# Nanobody mutations against a mycobacterial Imm61 family immunity protein

The target is an Imm61 family immunity protein from an unclassified Mycobacterium.

Target sequence: MTAAPTFSADLLQWARRAGYALTPSDSSGAAILWSDPGGETRYYTRQGDDGWLMLTRASRGGGEQFTLRASSMDVLERYLFGVFGDVIRDDEGLPILRSPWAESDVAVGYNLSPISEDGFMTLSTADSTALAVAQGKTTGLLELVPLSQYLRLNISELKDSFLSEDGAPLMSGDSYTRTSNQ

Starting nanobody (both chains are numbered sequentially): QVQLQESGGGLVQAGGSLRLSCAASEHTSSLKVTGWFRQAPGKEREFVAAIYRKGGFTYYADSVKGRFTISRDNAKRTQYLQMSSLKPEDTAVYYCAAGEDPGHVPSVNYWDYWGQGTQVTVSS

Computed backbone of the complex, before any changes:
């Protein structure tokens, strides 16, 4: 059994602001971020033999449901900055970010695969290095398109985006902020 | 243990209106968003509308904007989906849902409780 992965201090502080605490390791080798005493919402992260991370989500009384596979903790944490960023916005009374998820909204420098026969979609760099995998066509777009945009920002910029009323610098109006390939 | 119960589905002519209701078995402060999804045969379950507990913010799928209105009556622990200008392509099973995590609300991944569904059929 692979040891539970370790989250960065930046992500743990962000998660705590969203009301999530950490159980560093459970009997299954998961690191768990959970929203309540008793774990009403729980995110499980496990590292597989291939070095990829598996993220699942469960709620009170329910079993774990697949959310994302990520090639590294850096990629997984960028996704979680977004997840907890939305929680922080709701808790602190900021407007909803309606992050676009069309295929055309994928960030410059990244590509999405067609959905596989097994029902998975992969986000990759332009040179075809796989970064993340999500399940389902619609769900894949919803998870992977915003992630491609998070990956363009440094962590400070990403946090600022979720703390600003209009979502800048991630967002400009109802679209992602355009960069070099305008 | 939150249980959600839909009602109000049925058969309606195109151009008509229908109001769906969703009652919750209990009220918990941890439920931050409630809403509706729908699923037509052979298609993925798709987002329809959501209403946030704080601020009353609403979010609608583009396909229903201007035609559907979501609302909430906290005293009755009930939410409503008022559907107007119905089209045959609105035919689906409609599911009430609630989430403890706001997340990306169009994604099914962030909804923790689901009703059993109610059929809406729009004849042409």
């Amino acid at each position: 059994m692979t040891a539970a992965p370790t989250f960065s201090a930046d992500l743990l502080q962000w998660a705590r602001r969203a009301g999530y605490a950490l159980t560093p390791s459970d009997s299954s080798g998961a690191a768990i971020l959970w929203s309540d005493p008793g774990g009403e919402t729980r995110y499980y992260t496990r590292q597989g033999d291939d070095g990829w991370l598996m993220l699942t989500r469960a709620s009170r009384g329910g079993g774990e449901q697949f959310t994302l596979r990520a090639s590294s903790m850096d990629v997984l944490e960028r996704y979680l900055f977004g997840v907890f960023g939305d929680v922080i916005r709701d808790d602190e009374g900021l407007p909803i970010l309606r992050s676009p998820w069309a295929e055309s909204d994928v960030a410059v420098g990244y590509n999405l695969s067609p959905i596989s026969e097994d029902g998975f979609m992969t986000l990759s760099t332009a040179d075809s290095t796989a970064l993340a995998v999500a399940q389902g066509k619609t769900t894949g777009l919803l998870e992977l398109v915003p992630l491609s945009q998070y990956l363009r920002l440094n962590i400070s910029e990403l946090k600022d985006s979720f703390l600003s009323e209009d979502g800048a610098p991630l967002m400009s109006g109802d679209s992602y902020t355009r960069t070099s390939n305008q | 243990q939150v249980q959600l119960q839909e009602s109000g589905g049925g058969l309606v002519q195109a151009g008509g209106s229908l109001r769906l209701s969703c009652a919750a078995s209990e009220h918990t402060s941890s439920l931050k968003v409630t809403g509706w999804f729908r699923q037509a045969p052979g298609k993925e379950r798709e987002f329809v509308a959501a209403i946030y507990r704080k601020g009353g913010f609403t979010y609608y799928a583009d396909s229903v904007k201007g035609r559907f209105t979501i609302s909430r009556d906290n005293a009755k622990r009930t939410q409503y989906l008022q559907m107007s200008s119905l089209k045959p392509e609105d035919t689906a099973v409609y599911y009430c849902a609630a989430g403890e995590d706001p997340g990306h609300v169009p994604s099914v991944n962030y909804w923790d409780y689901w009703g059993q569904g109610t059929q809406v059929t729009v004849s042409s």

All structures and binding effects described here are predicted by computation, and none is measured experimentally.

## Design 1: p.Asn109Gly

With p.Asn109Gly in CDR3, the nanobody is predicted to bind more weakly. Glycine keeps the backbone hydrogen bond to target Arg57 but has no side chain to reach target Glu143, and binder Ser107 stops resting against target Leu142. These losses, perhaps with added loop flexibility, may explain the decline. The starting design remains the current lead.

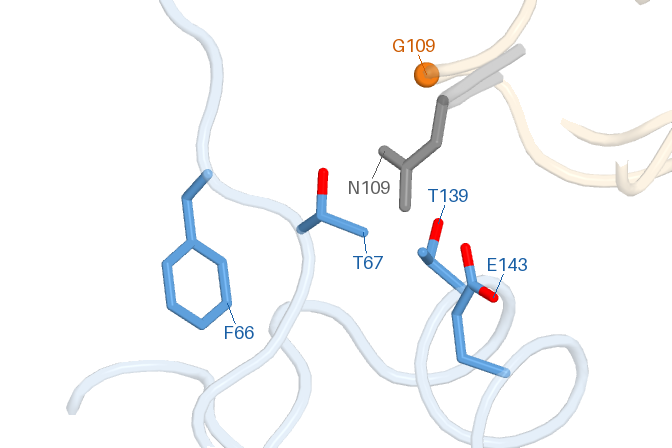
Binder p.Asn109Gly near target Thr139 and Glu143, with the old side chain gray, the new residue orange and target residues blue. Only one of the repeated predictions is pictured each time, with dashes for its possible hydrogen bonds; the text counts only contacts that most of the models share.

## Design 2: p.Lys54Arg and p.Tyr110Thr

Combining p.Lys54Arg in CDR2 with p.Tyr110Thr in CDR3 leaves predicted binding about the same. Binder position 54 trades a hydrogen bond to the backbone of target Asp91 for contacts with target Val83 and Tyr150 and a salt bridge to Asp86. Threonine loses the tyrosine's contacts with target Tyr43, Arg57, Tyr79 and Val83. The nanobody also docks differently, so this says little about either residue in the original pose. Neither mutation is kept.

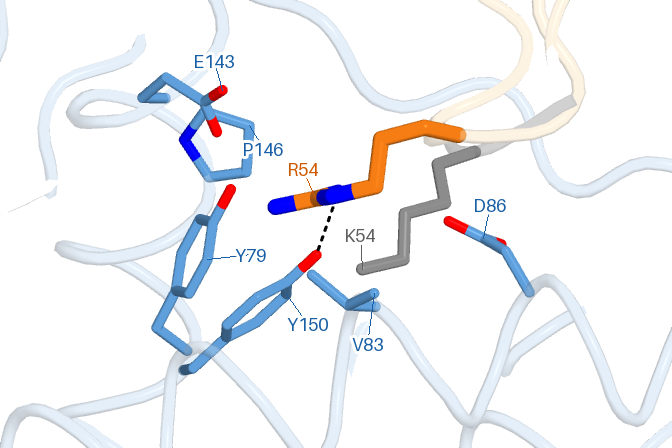
Binder p.Lys54Arg near target Val83, Asp86 and Tyr150, with the old binder superimposed on the new pose.

## Design 3: p.Ser107Pro and p.Asn109Tyr

The CDR3 pair p.Ser107Pro and p.Asn109Tyr is predicted to bind far worse. In the current lead, both original residues hydrogen-bond to target Glu143, on a helix. The mutant cannot be placed reliably, so its contacts are unknown. Proline may distort the loop, or tyrosine may be too bulky, and both are discarded.

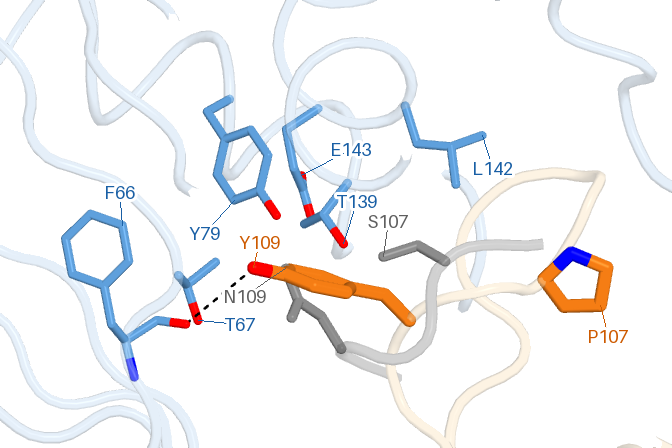
Binder p.Ser107Pro and p.Asn109Tyr near target Thr139, Leu142 and Glu143.

## Design 4: p.Phe57Asn

The CDR2 mutation p.Phe57Asn is predicted to improve binding. Asparagine lies against target Ile96 as phenylalanine did, so this loop contact apparently needs no aromatic ring. Elsewhere, binder Pro102 loses touch with target Val87, and binder Lys65 approaches the similarly charged target Arg98. The contacts do not explain the gain. This design becomes the current lead.

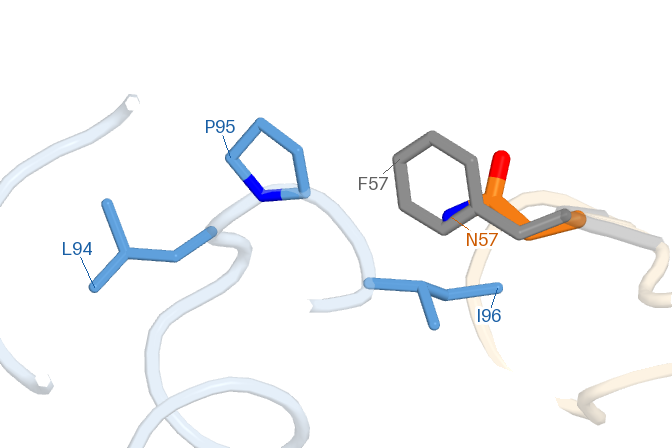
Binder p.Phe57Asn beside target Leu94, Pro95 and Ile96.

## Design 5: p.Ser107Lys and p.Asn109Phe

Together, p.Ser107Lys and p.Asn109Phe give a nanobody predicted to bind much more weakly. They replace the small CDR3 residues that hydrogen-bond to target Glu143, and no dependable pose emerges. Although lysine could in principle pair with that glutamate, this result and design 3 suggest limited room in this part of the loop. Neither mutation is retained.

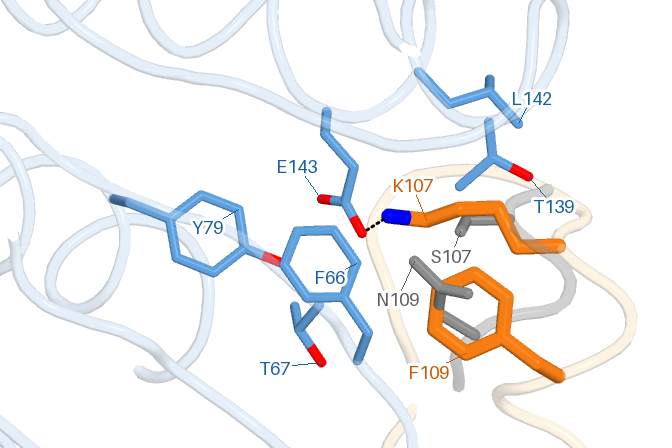
Binder p.Ser107Lys and p.Asn109Phe near target Thr139, Leu142 and Glu143.

## Design 6: p.Gly103Arg and p.Tyr113Val

Predicted binding is far worse with p.Gly103Arg and p.Tyr113Val, both in CDR3. Glycine only grazes target Val83 and Asp86, whereas arginine presses against both, forms a salt bridge with Asp86 and hydrogen-bonds to the backbone of target Gly82. Valine loses the tyrosine's faint contact with target Arg60, and binder Glu44 releases the backbone of target Lys137 and Thr138. The loop may need glycine's flexibility, but neither mutation is tested alone. The current lead stands.

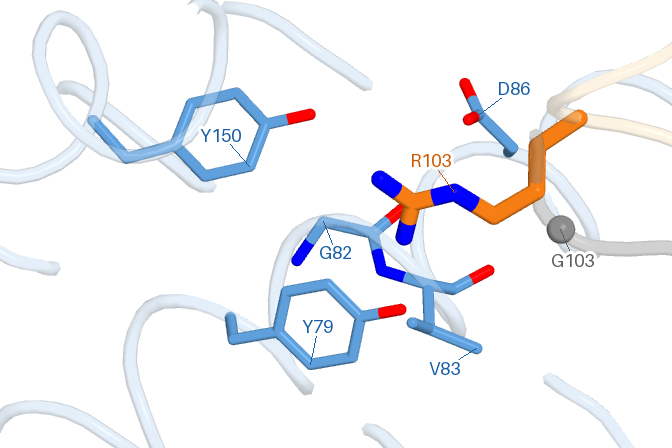
Binder p.Gly103Arg beside target Gly82, Val83 and Asp86.

## Design 7: p.Asp101Trp and p.His104Leu

The design carrying p.Asp101Trp and p.His104Leu in CDR3 is predicted to bind much worse. The original aspartate contacts target Tyr20, Arg57 and Val87, while the histidine touches target Tyr79 and hydrogen-bonds to target Asp86. The mutant's placement is too uncertain to interpret. Tryptophan's bulk or the loss of histidine's polar ring could be responsible, and both mutations are dropped.

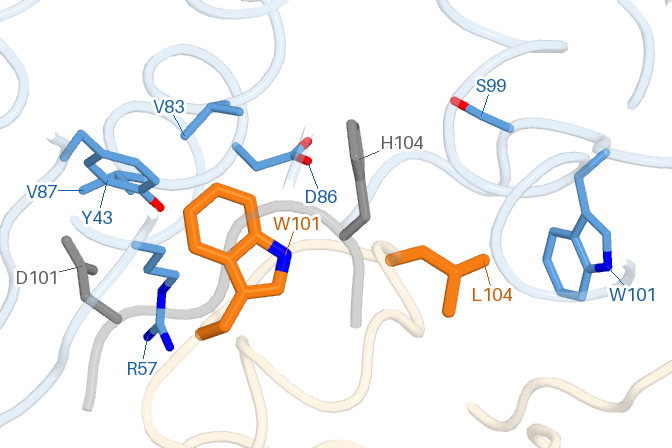
Binder p.Asp101Trp and p.His104Leu near target Tyr43, Arg57 and Asp86.

## Design 8: p.Asp101Phe and p.Pro102Leu

With p.Asp101Phe and p.Pro102Leu in CDR3, the nanobody is predicted to bind more tightly. Binder position 101 gives up hydrogen bonds to target Tyr20 and Arg57, and its new ring settles across target Thr41, Tyr43, Arg57, Ala58 and Ser59, mostly strand residues. Leucine rests against Val87 and Asp90 on a target helix, where proline only brushed Val87.

Better nonpolar packing plausibly outweighs the lost polar contacts, which include a salt bridge from binder Lys32 to target Asp91. Binder Asn57 also gains a hydrogen bond to the backbone of target Leu94. Both mutations enter the current lead, with their separate shares unresolved.

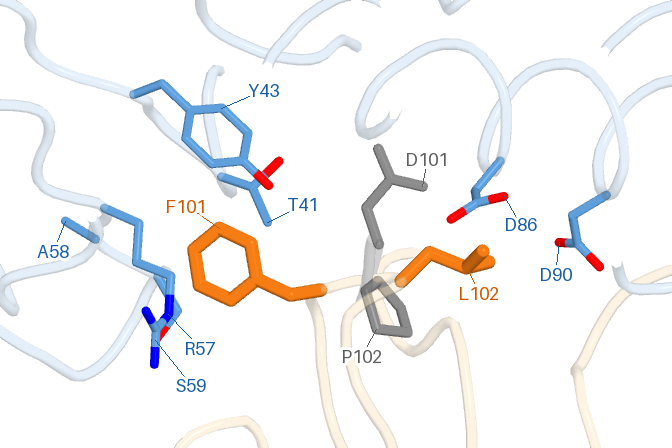
Binder p.Asp101Phe and p.Pro102Leu near target Tyr43, Arg57, Ser59 and Asp90.

## Design 9: p.Asp112Gly

The CDR3 mutation p.Asp112Gly is predicted to weaken binding sharply. The aspartate's hydrogen bond to target Ser59 disappears, as does the one from binder Glu100 to the backbone of target Arg60. Aspartate may therefore both grip this target loop and help position CDR3. It stays in the current lead.

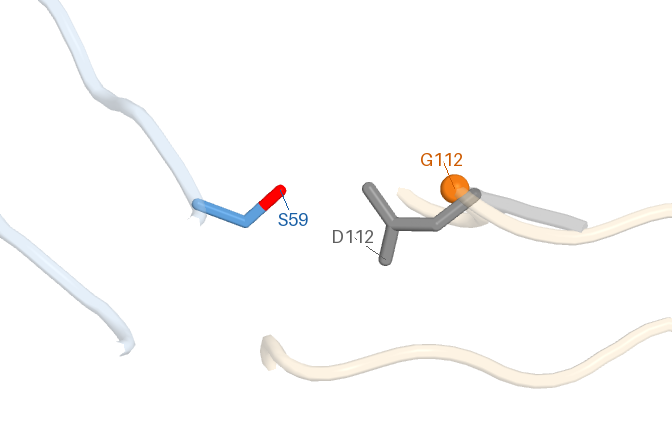
Binder p.Asp112Gly beside target Ser59.

## Design 10: p.Phe101His

Introducing p.Phe101His in CDR3 makes predicted binding far worse. The phenylalanine covers the patch around target Tyr43 and Arg57, whereas the histidine variant yields no trustworthy pose. A smaller, more polar ring appears to be a poor substitute, and phenylalanine is kept.

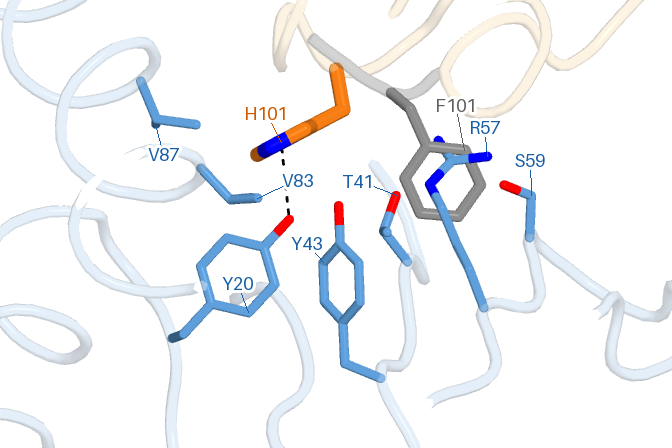
Binder p.Phe101His near target Thr41, Tyr43, Arg57 and Ser59.

## Design 11: p.Ser30Asn

Predicted binding is essentially unchanged by p.Ser30Asn in CDR1. Serine touches target Glu40 and hydrogen-bonds to target Arg60, while asparagine only skims both. These loop contacts seem to contribute little, and the mutation is not adopted.

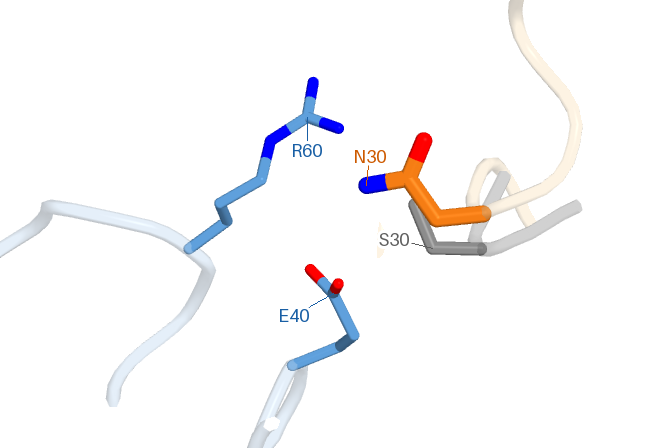
Binder p.Ser30Asn near target Glu40 and Arg60.

## Design 12: p.Lys32Arg and p.Gly55Ser

Pairing p.Lys32Arg in CDR1 with p.Gly55Ser in CDR2 gives a design predicted to bind better. Neither original residue holds a stable contact in the current lead. Arginine now forms salt bridges with target Asp90 and Asp91, and serine sits against Asp90, hydrogen-bonding through its backbone and side chain. A broad guanidinium group and a small hydroxyl both suit this acidic helix end, though either could supply most of the gain. Both are carried forward.

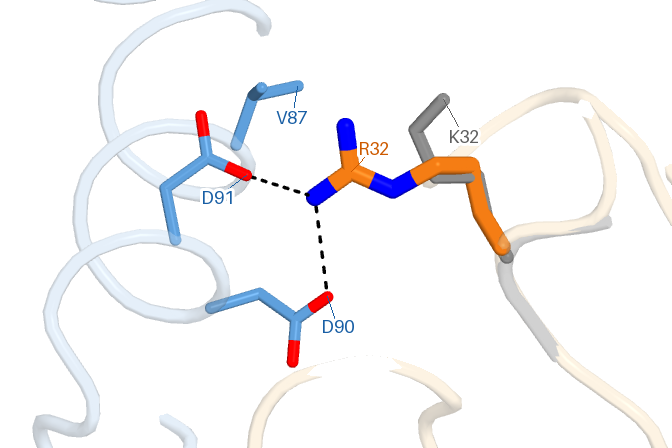
Binder p.Lys32Arg beside target Val87, Asp90 and Asp91.

## Design 13: p.Tyr52Thr and p.Phe101Leu

The combination of p.Tyr52Thr in CDR2 and p.Phe101Leu in CDR3 is predicted to bind far more weakly. Threonine keeps the tyrosine's contact with target Ile96 but no longer reaches target Asp90, where binder Ser55 also loosens. Leucine makes only glancing contact with target Tyr43, Arg57 and Val83, leaving much of the phenylalanine's patch uncovered. Either change could contribute, and the current lead is unchanged.

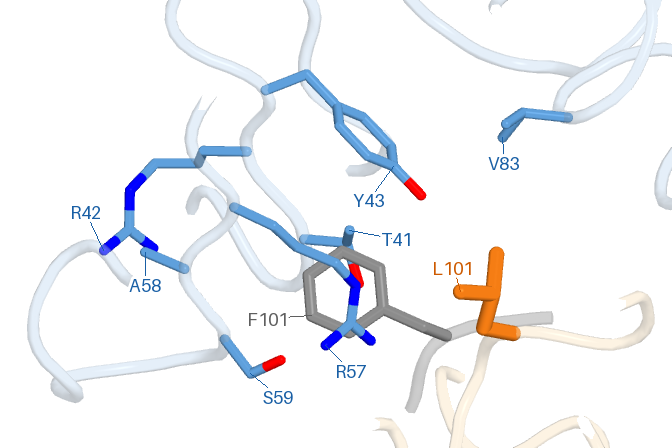
Binder p.Phe101Leu near target Tyr43, Arg57 and Val83.

## Design 14: p.Phe101Leu

On its own, p.Phe101Leu is predicted to bind much worse, so it suffices for a loss like that of design 13. Leucine just grazes target Arg57, and neighboring binder Glu100 loses its hold on target Ser59 and Arg60. A new salt bridge from binder Asp112 to target Arg57 does not compensate. Hydrophobicity alone seems insufficient without the broad, flat ring, so phenylalanine remains.

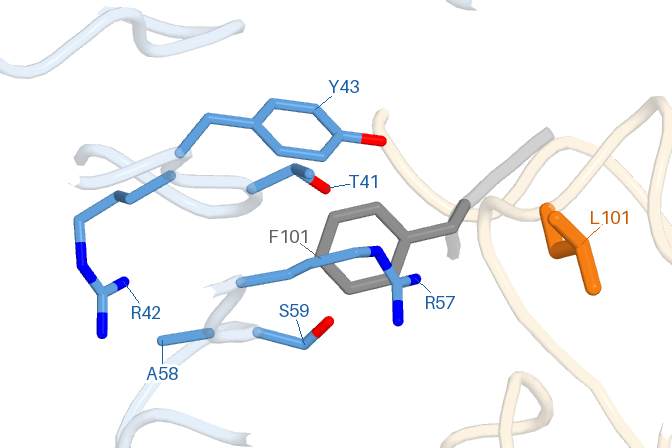
Binder p.Phe101Leu near target Thr41, Tyr43, Arg57 and Ser59.

## Design 15: p.Thr58Val and p.Glu100Asp

With p.Thr58Val in CDR2 and p.Glu100Asp in CDR3, predicted binding is far weaker. Valine preserves the backbone hydrogen bond to target Arg98. The shorter aspartate bonds to target Thr41 instead of reaching Ser59 and the Arg60 backbone, and binder Ser55 loses part of its grip on target Asp90. The contacts point toward position 100 without isolating it. Both mutations are set aside.

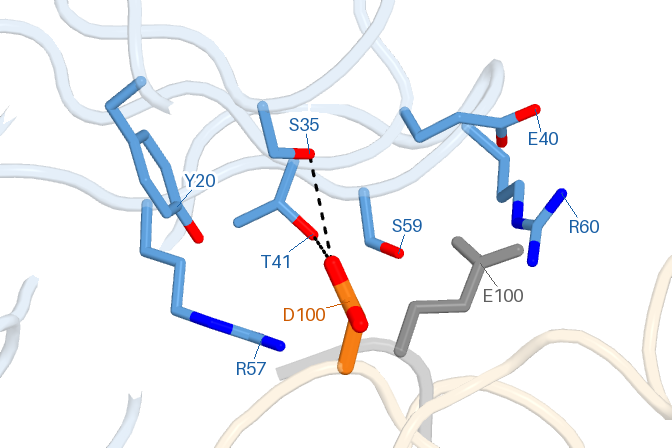
Binder p.Glu100Asp near target Thr41, Ser59 and Arg60.

## Design 16: p.Tyr52Ser and p.Asn109Asp

The design with p.Tyr52Ser in CDR2 and p.Asn109Asp in CDR3 is predicted to bind about as well as the current lead. Serine replaces the tyrosine's packing against target Asp90 and Ile96 with a hydrogen bond to Asp90. Aspartate, similar in shape to asparagine, preserves the hydrogen bonds to target Arg57 and Thr139. Both changes appear tolerated, although opposing effects could cancel, and neither is kept.

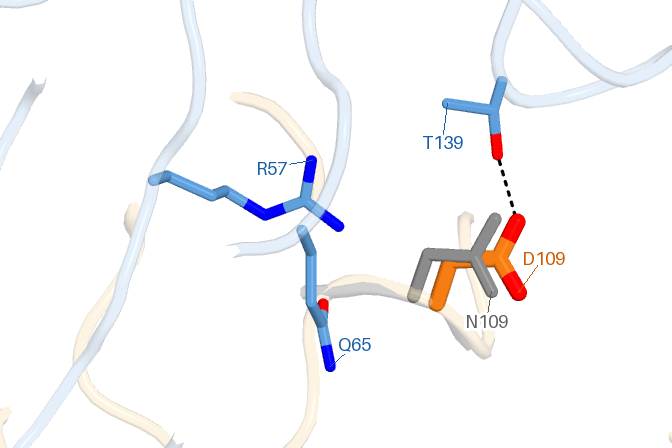
Binder p.Asn109Asp near target Arg57, Gln65 and Thr139.

## Final design and what the predictions favor

The best design is design 12, carrying p.Lys32Arg, p.Gly55Ser, p.Phe57Asn, p.Asp101Phe and p.Pro102Leu. It has a confidently modelled interface and is predicted to bind far better than the starting nanobody.

Final sequence: QVQLQESGGGLVQAGGSLRLSCAASEHTSSLRVTGWFRQAPGKEREFVAAIYRKSGNTYYADSVKGRFTISRDNAKRTQYLQMSSLKPEDTAVYYCAAGEFLGHVPSVNYWDYWGQGTQVTVSS

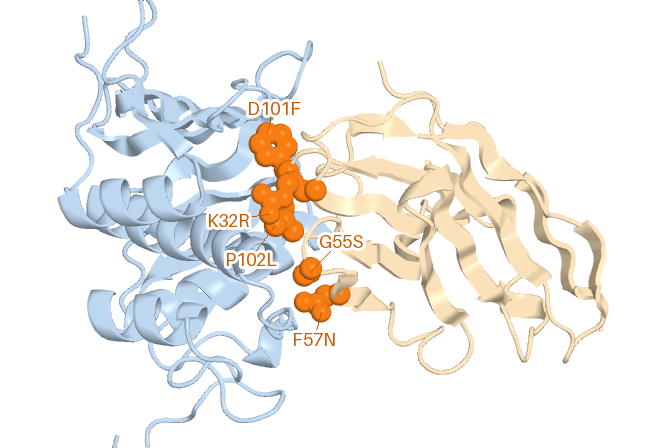
The final complex, with the target pale blue, the binder pale orange and side chains that differ from the start as orange spheres.

The predictions favor phenylalanine at binder position 101, covering the strand surface around target Tyr43 and Arg57, alongside leucine at 102 against target Val87. The acidic target pair Asp90 and Asp91 suits positive charge and hydrogen-bond donors, supplied by binder Arg32, Lys54 and Ser55. Target Ser59 and Arg60 are held by binder Asp112 and Glu100, while polar asparagine at binder position 57 suits the target loop at Leu94 and Ile96. Compact polar residues at binder positions 107 and 109 fit the helix bearing target Thr139 and Glu143. Binder positions 30 and 52 appear more permissive.

The predictions disfavor histidine or leucine at binder position 101 and glycine at 109 or 112. On the less certain evidence of paired mutations, they also argue against tryptophan at 101, shortening Glu100, arginine at 103, proline or lysine at 107, and aromatic residues at 109.